The target is a DNA-binding transcriptional regulator (XRE-family HTH domain) from Allisonella histaminiformans.

Target sequence: MNAKELIGEMVNERMAKGWTQYRLAKKSGISREAIAKIERGNRTPNLTTFIVLMGAMGIEIELKKESEKK

Starting nanobody binder, numbered sequentially along the chain: QVQLQESGGGLVQAGGSLRLSCAASGRTFSFLNVGWFRQAPGKEREFVATVKPLDGSIVYADFVKGRFTLSRDNAKNMVYLQMNSLKPEDTAVYYCGAAHSLRVQIDASEYDYWGQGTQVTVSS

Computed backbone of the complex, before any changes:
Amino acid sequence: MNAKELIGEMVNERMAKGWTQYRLAKKSGISREAIAKIERGNRTPNLTTFIVLMGAMGIEIELKKESEKK
Amino acid sequence: QVQLQESGGGLVQAGGSLRLSCAASGRTFSFLNVGWFRQAPGKEREFVATVKPLDGSIVYADFVKGRFTLSRDNAKNMVYLQMNSLKPEDTAVYYCGAAHSLRVQIDASEYDYWGQGTQVTVSS
């Protein structure tokens, strides 16, 4: 999964919750303008911004190790 | 999810000091606003102090400014509230709370995680 796909998942979650960009901005403390640019692909969020946006929507990011054949 | 546990409460005489600790579990502590609120019997939960993630900017409620000091140790997943010059009106259950916000958050309704609270009692 790449960064573009992760942003797509973020957008899908916001829309599934029925939240406006404004509501996400209020909850996360990240400006609505920044959220709009991120969602359009005009701005790449740093890791902290992405984690906080997802956390504001109740989403915890987990690293999964691939299964080893050995 | 984040779990929070307060400690350090107790009985102290007016003018005394206590140091409250908030221990957090979970992987996202360093990305959270972490703050202290207090609740006296029959009253609503009241903002005391909070520290935002990243630059560590701190905001205190007007009534506690100068007497209390908030500090944050991300390596230990700890937030501390040093309370000096305690008064009987500081008597309350003190709660540690956390919110997913890059800005300072003083609104208790925007906090998603809470500890069970620690009692602070200040006798005259």

All structures and effects described here come from computation, and none was measured in an experiment.

## Trial 1

The binder changes from K to A at position 52 (CDR2) and from A to V at position 99 (CDR3). Neither original residue has a steady target contact. Predicted binding is stronger, and this design becomes the baseline.

V99 packs against target K27, while binder F31 gains contact with target V52 and binder S101 with target S28. A52 makes no lasting contact. The larger valine may fill space beside the lysine's hydrocarbon stem, although the changes are not tested separately.

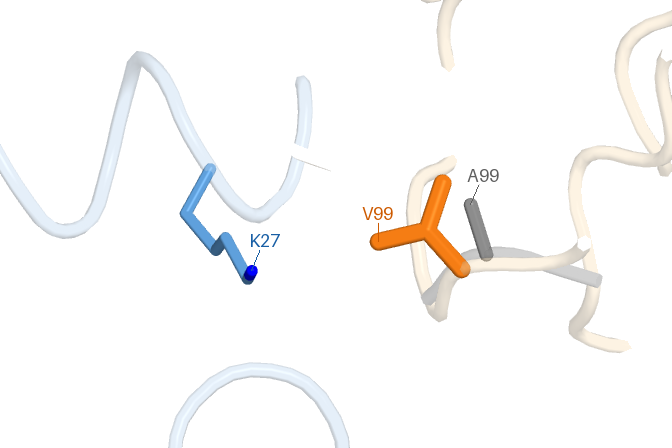
A to V at position 99 beside target K27, with the old side chain gray, the new one orange and the target blue. In every panel, a dashed line is a polar contact in that particular model; the text counts only contacts that most of the models share.

## Trial 2

V becomes I at position 34 (CDR1), and V becomes P at position 104 (CDR3). Neither valine touches the target consistently. The predicted effect is positive, and both changes are kept.

The new residues also lack steady contacts, so the interface offers no explanation. Proline may stiffen CDR3, or isoleucine may improve internal packing.

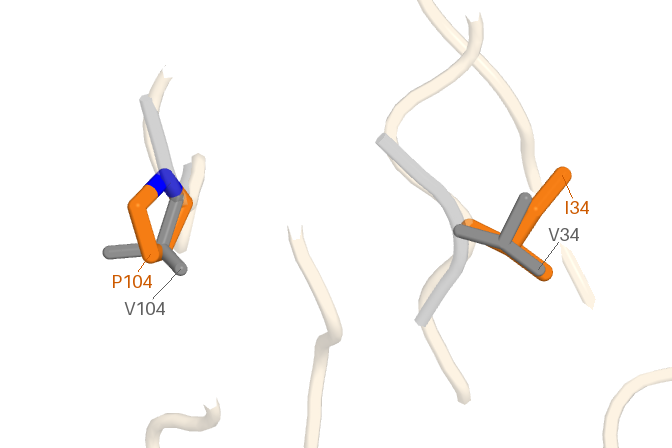
V to I at position 34 and V to P at position 104, with no target residue near enough to draw.

## Trial 3

The changes are L to W at position 54 (CDR2) and D to N at position 112 (CDR3). L54 rests against target T48, and D112 forms a salt bridge with target K27. The pair weakens predicted binding and is discarded.

W54 only grazes T48. N112 hydrogen-bonds to K27 and the backbone of target G55 and A56, but has no charge. These bonds may not repay the lost salt bridge and packing.

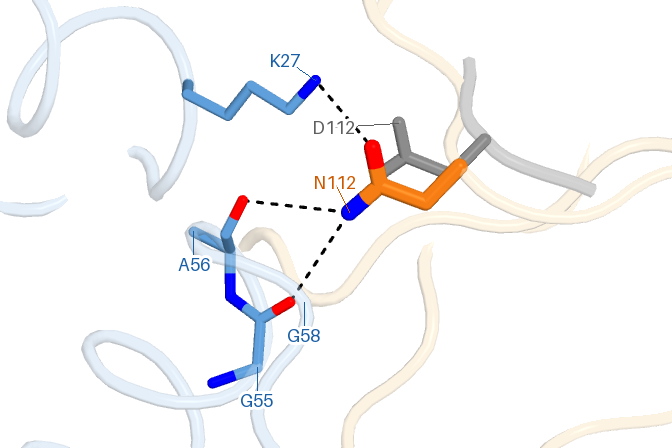
D to N at position 112, with target K27, G55, A56 and G58.

## Trial 4

H changes to Y at position 100 (CDR3), where the histidine lies against target G55. Predicted binding is stronger, and Y100 joins the baseline.

The tyrosine retains G55 and both packs against and hydrogen-bonds to target E60, which loses its bond to the backbone of binder Q1. Glycine leaves a flat patch of helix exposed, and the longer aromatic side chain probably covers it while reaching the glutamate.

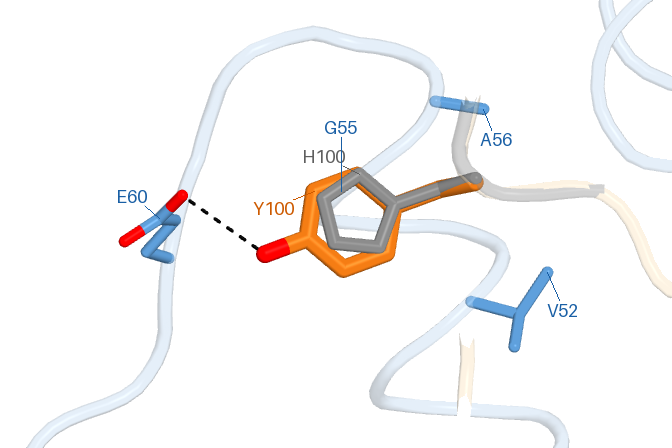
H to Y at position 100, with target V52, G55, A56 and E60.

## Trial 5

F becomes Y at position 31 (CDR1), and L becomes F at position 102 (CDR3). F31 sits on target T48, I51 and V52. L102 contacts target I30 and V52 and forms a backbone-to-backbone hydrogen bond with S28. The predicted effect is strongly negative, so the baseline stands.

All these contacts persist, and F102 also reaches target G29, T48 and T49. Wider contact need not mean better fit: the ring may crowd the site, or the hydroxyl of Y31 may suit its largely nonpolar surroundings poorly.

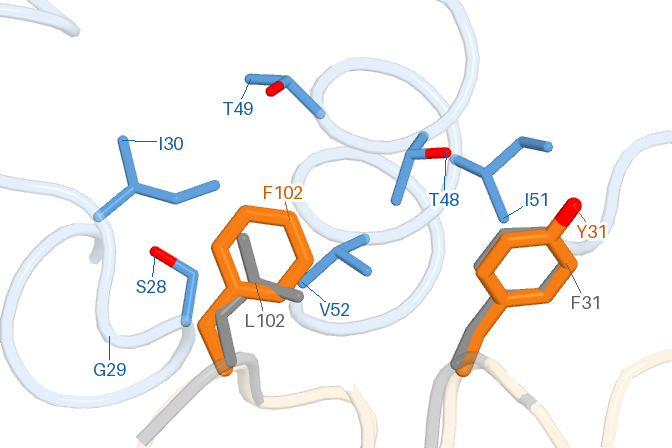
L to F at position 102 and F to Y at position 31, with target S28, G29, I30, T48, T49, I51 and V52.

## Trial 6

This trial changes N to T at position 33 (CDR1) and, in CDR3, Q to I at position 105, I to T at position 106 and S to E at position 109. Of the original residues, only Q105 has steady contacts, hydrogen-bonding to the backbone of target K26 and K27. Predicted binding strengthens, and all four changes are carried forward.

I105 merely brushes K27, and the other new residues make no stable contact. Binder R103 now packs against K26 and bonds to its backbone, and binder Y113 hydrogen-bonds to target E60. Binder E110 loses its backbone bond to K27. The benefit may be indirect, through a resettling of CDR3.

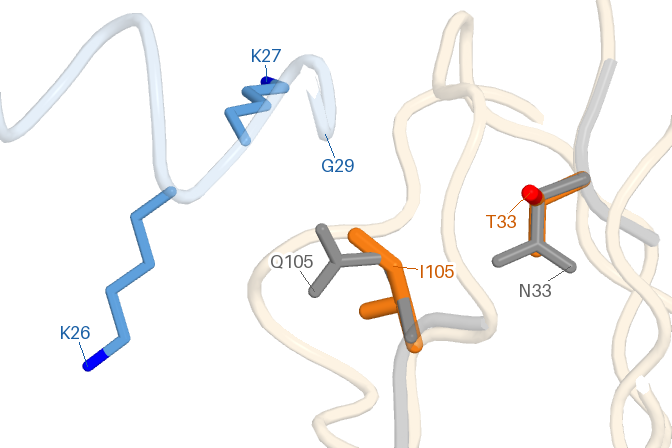
Q to I at position 105 and N to T at position 33, with target K26, K27 and G29.

## Trial 7

The only change is Y to K at position 100, replacing the ring that contacts target G55 and E60. Predicted binding is much weaker, and the tyrosine stays.

K100 touches G55 and forms a salt bridge with E60, while binder Y113 loses its bond to that glutamate. An exposed charge pair on a flexible side chain appears to be a poor substitute for aromatic packing.

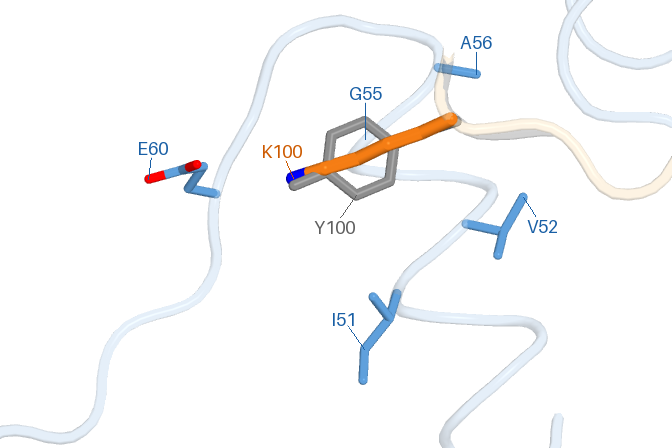
Y to K at position 100, with target I51, V52, G55, A56 and E60.

## Trial 8

L changes to E at position 102, where leucine packs on target I30 and V52 and bonds through its backbone to S28. The predicted effect is large and negative, and the change is dropped.

E102 keeps the same partners, but binder R103 leaves target K26 and bonds to the backbone of G29. The likely cost is stripping water from a charged group to place it against hydrophobic side chains.

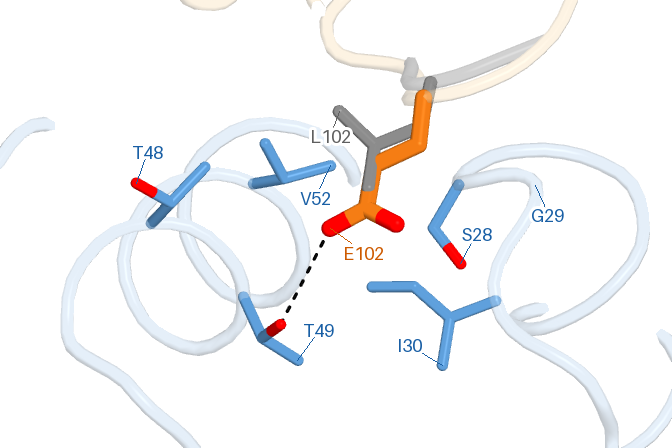
L to E at position 102, with target S28, G29, I30, T48, T49 and V52.

## Trial 9

F to Y at position 31 and L to F at position 102 are applied again, now to the updated baseline. The original residues cover target T48, I51, V52 and I30, with the backbone bond to S28. Predicted binding is weaker, and neither change is retained.

F102 again extends to target T48 and T49, and binder R103 loses contact with target G29. Crowding remains plausible, but Y31 could also be responsible.

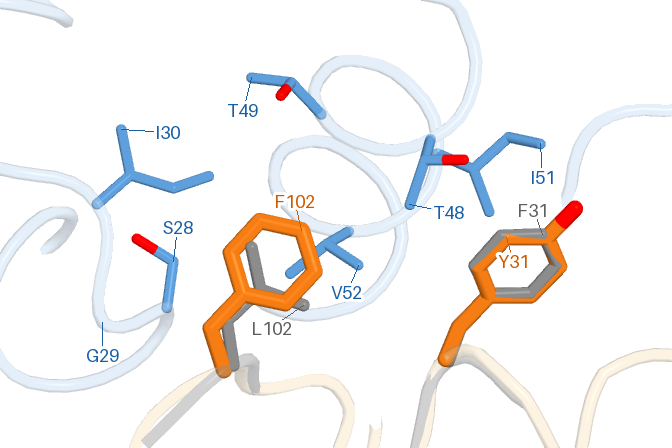
L to F at position 102 and F to Y at position 31, with target S28, G29, I30, T48, T49, I51 and V52.

## Trial 10

The changes are F to Y at position 31, Y to L at position 100, R to W at position 103 and I to Y at position 105. In the baseline, F31 contacts target T48, I51 and V52, Y100 contacts G55 and E60, R103 contacts K26 and G29, and I105 grazes K27. Predicted binding falls sharply, leaving the baseline in place.

The variant cannot be placed reliably on the target. Altering several contact points together may be too disruptive, but no single cause is identifiable.

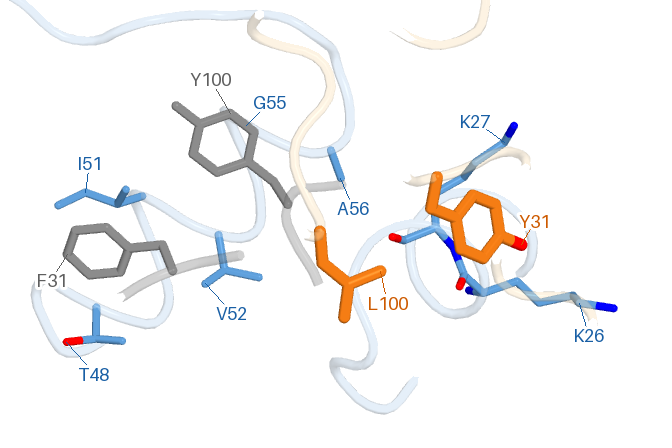
Y to L at position 100 and F to Y at position 31, with target K26, K27, T48, I51, V52, G55 and A56.

## Trial 11

F becomes M at position 31, and S becomes Y at position 101 (CDR3). F31 covers target T48, I51 and V52, while S101 nestles against S28 and hydrogen-bonds to the backbone of K27 and S28. The predicted effect is strongly negative, and both changes are rejected.

No dependable binding arrangement emerges. Tyrosine may be too large for a position so near the target backbone, and losing the F31 ring may contribute.

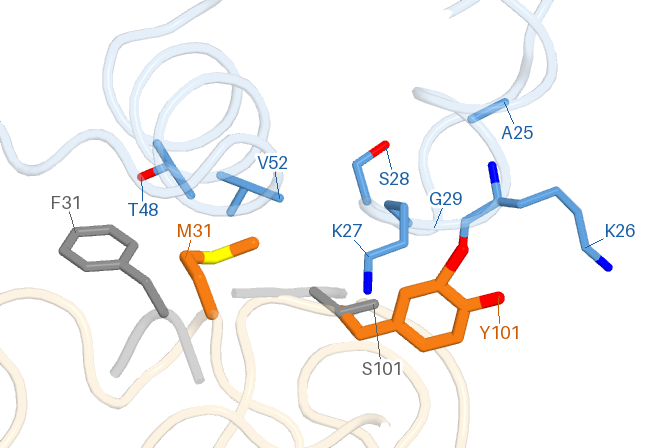
S to Y at position 101 and F to M at position 31, with target A25 through G29, T48 and V52.

## Trial 12

This trial pairs F to N at position 31 with D to E at position 112. F31 packs on target T48, I51 and V52, and D112 pairs with K27. The baseline is kept because predicted binding is far weaker.

N31 no longer reaches T48, although E112 preserves the salt bridge. Binder V99 loses K27, and binder S101 loses its bond to target S28. Asparagine probably covers the nonpolar patch poorly, and the longer acid may shift CDR3.

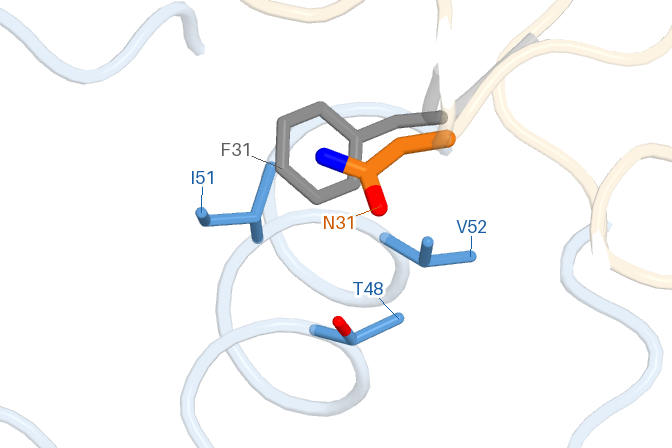
F to N at position 31, with target T48, I51 and V52.

## Trial 13

The changes, all in CDR3, are Y to F at position 100, R to V at position 103, I to H at position 105 and E to D at position 110. Y100 contacts target G55 and E60, R103 contacts K26 and G29, I105 skims K27, and E110 forms a salt bridge with R23. Predicted binding is essentially unchanged, and the baseline remains.

F100 keeps the packing without the hydrogen bond to E60, which bonds to binder Q1 again. V103 retains only G29, and D110 loses R23. H105 packs against K27 and bonds to its backbone. Gains may offset losses, or the lost polar contacts may matter little.

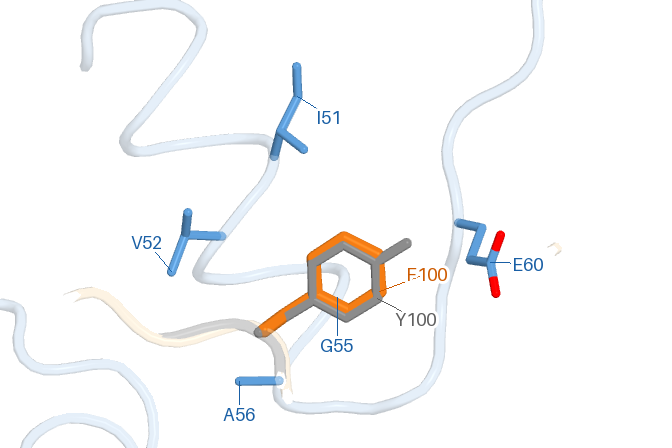
Y to F at position 100, with target I51, V52, G55, A56 and E60.

## Trial 14

Y becomes K at position 100, L becomes Q at position 102, R becomes K at position 103, and Y becomes E at position 113. Y100 contacts target G55 and E60, L102 contacts S28, I30 and V52, R103 contacts K26 and G29, and Y113 bonds to E60. The set has a large negative predicted effect and is discarded.

The binder's placement is too uncertain to assign contacts. K100 is already unfavorable alone, Q102 brings polarity to a hydrophobic site, and E113 may repel target E60.

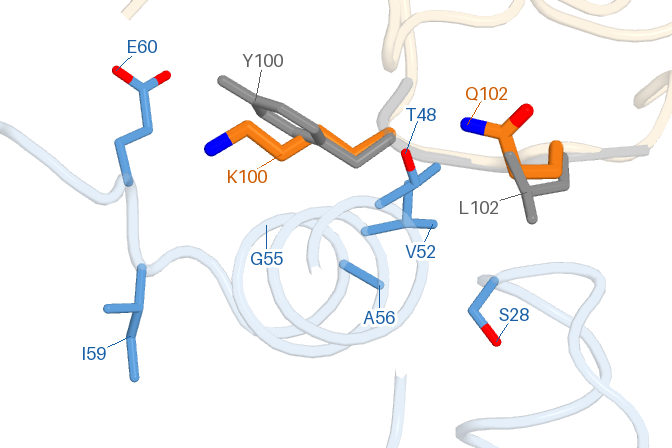
Y to K at position 100 and L to Q at position 102, overlaid on the earlier design's pose, with target S28, T48, V52, G55, A56, I59 and E60.

## Trial 15

The changes are Y to F at position 100 and D to H at position 112. Y100 contacts target G55 and E60, and D112 forms the salt bridge with K27. Predicted binding is weaker, so neither is adopted.

F100 loses the hydrogen bond but adds packing on target I51. H112 only hydrogen-bonds to K27, which now pairs with binder E110. Binder V99 loses K27, and binder L102 loses target I30. Since F100 appears without a net penalty in trial 13, removing the aspartate is the likelier cause.

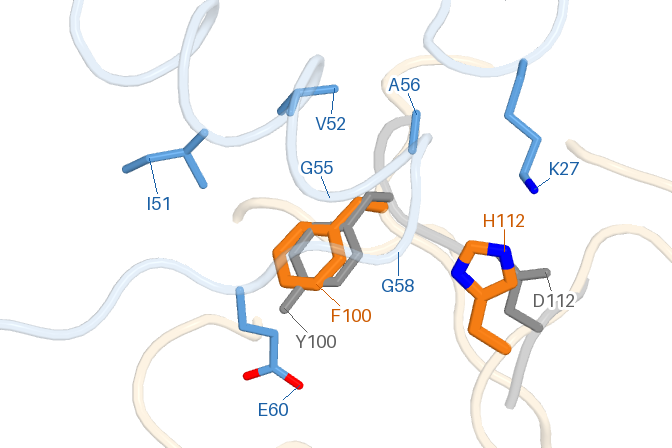
Y to F at position 100 and D to H at position 112, with target K27, I51, V52, G55, A56, G58 and E60.

## Trial 16

F becomes Y at position 31, R becomes W at position 103, I becomes R at position 105, and E becomes L at position 110. F31 contacts target T48, I51 and V52, R103 contacts K26 and G29, I105 lightly touches K27, and E110 pairs with R23. Much weaker predicted binding leaves the baseline unchanged.

Y31 keeps the same partners, while W103, R105 and L110 hydrogen-bond to target G29, K26 and K27, respectively. The R23 salt bridge disappears, binder Y100 loses target E60, and binder S101 loses its bond to K27. The loop may be displaced, and added positive charge may be unwelcome beside the target's lysines.

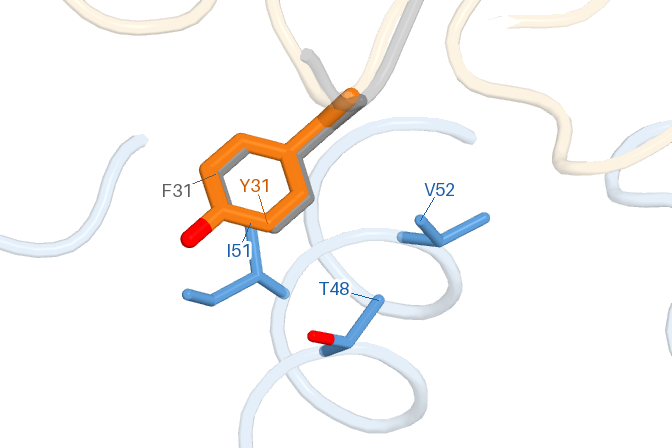
F to Y at position 31, with target T48, I51 and V52.

## Trial 17

L changes to H at position 54, and S changes to E at position 101. L54 has only slight contact with target T48, whereas S101 bonds to the backbone of K27 and S28. The predicted effect is strongly negative, and the changes are not kept.

The model yields no trustworthy complex. As in trial 11, a larger residue at position 101 may not fit, although neither trial isolates that change.

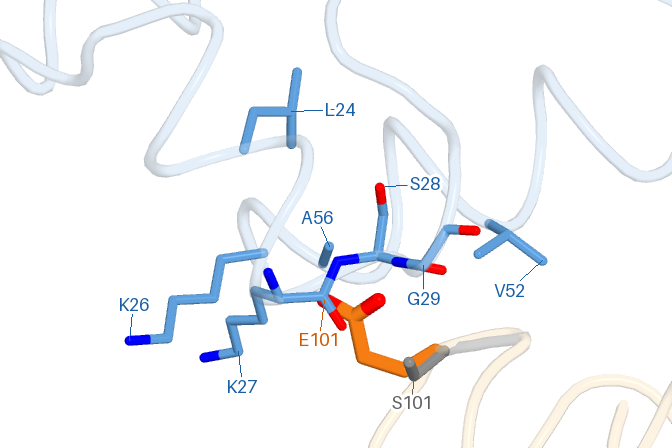
S to E at position 101, overlaid on the earlier design's pose, with target L24, K26 through G29, V52 and A56.

## Final design and target preferences

The best design is the one from trial 6. It carries T33, I34, A52, V99, Y100, P104, I105, T106 and E109, has a confidently modelled interface, and shows much stronger predicted binding than the start.

Final sequence: QVQLQESGGGLVQAGGSLRLSCAASGRTFSFLTIGWFRQAPGKEREFVATVAPLDGSIVYADFVKGRFTLSRDNAKNMVYLQMNSLKPEDTAVYYCGAVYSLRPITDAEEYDYWGQGTQVTVSS

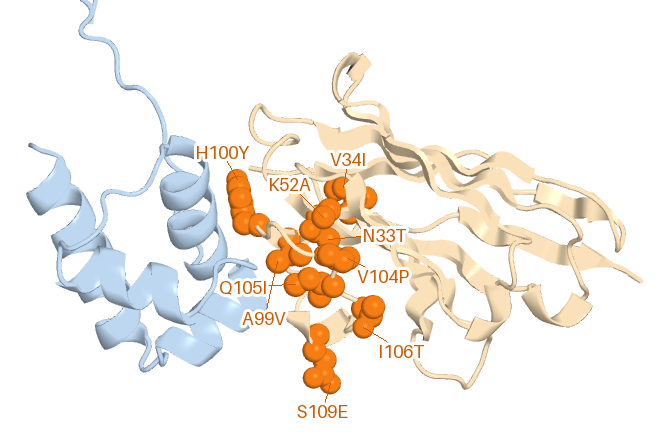
The final complex, with the target pale blue, the binder pale orange and side chains that differ from the start as orange spheres.

The predictions favor a binder that combines hydrophobic packing with a close fit to the target backbone, mostly through CDR3. F31 covers target T48, I51 and V52, and L102 packs on I30 and V52 while its backbone bonds to S28. Position 100 suits an aromatic ring over target G55 and E60, with tyrosine preferred to histidine. A small serine at position 101 bonds to the backbone of target K27 and S28, and V99 and the acidic D112 engage K27. Binder R103, E110 and Y113 add polar contacts with target K26, R23 and E60, respectively, though the first two appear replaceable in some combinations.

The clearest changes to avoid are lysine at position 100 and glutamate at position 102, each strongly unfavorable alone in the predictions. Replacing F31 or D112, enlarging S101 and placing a ring at position 102 also accompany weaker predicted binding, but that evidence comes only from combined changes.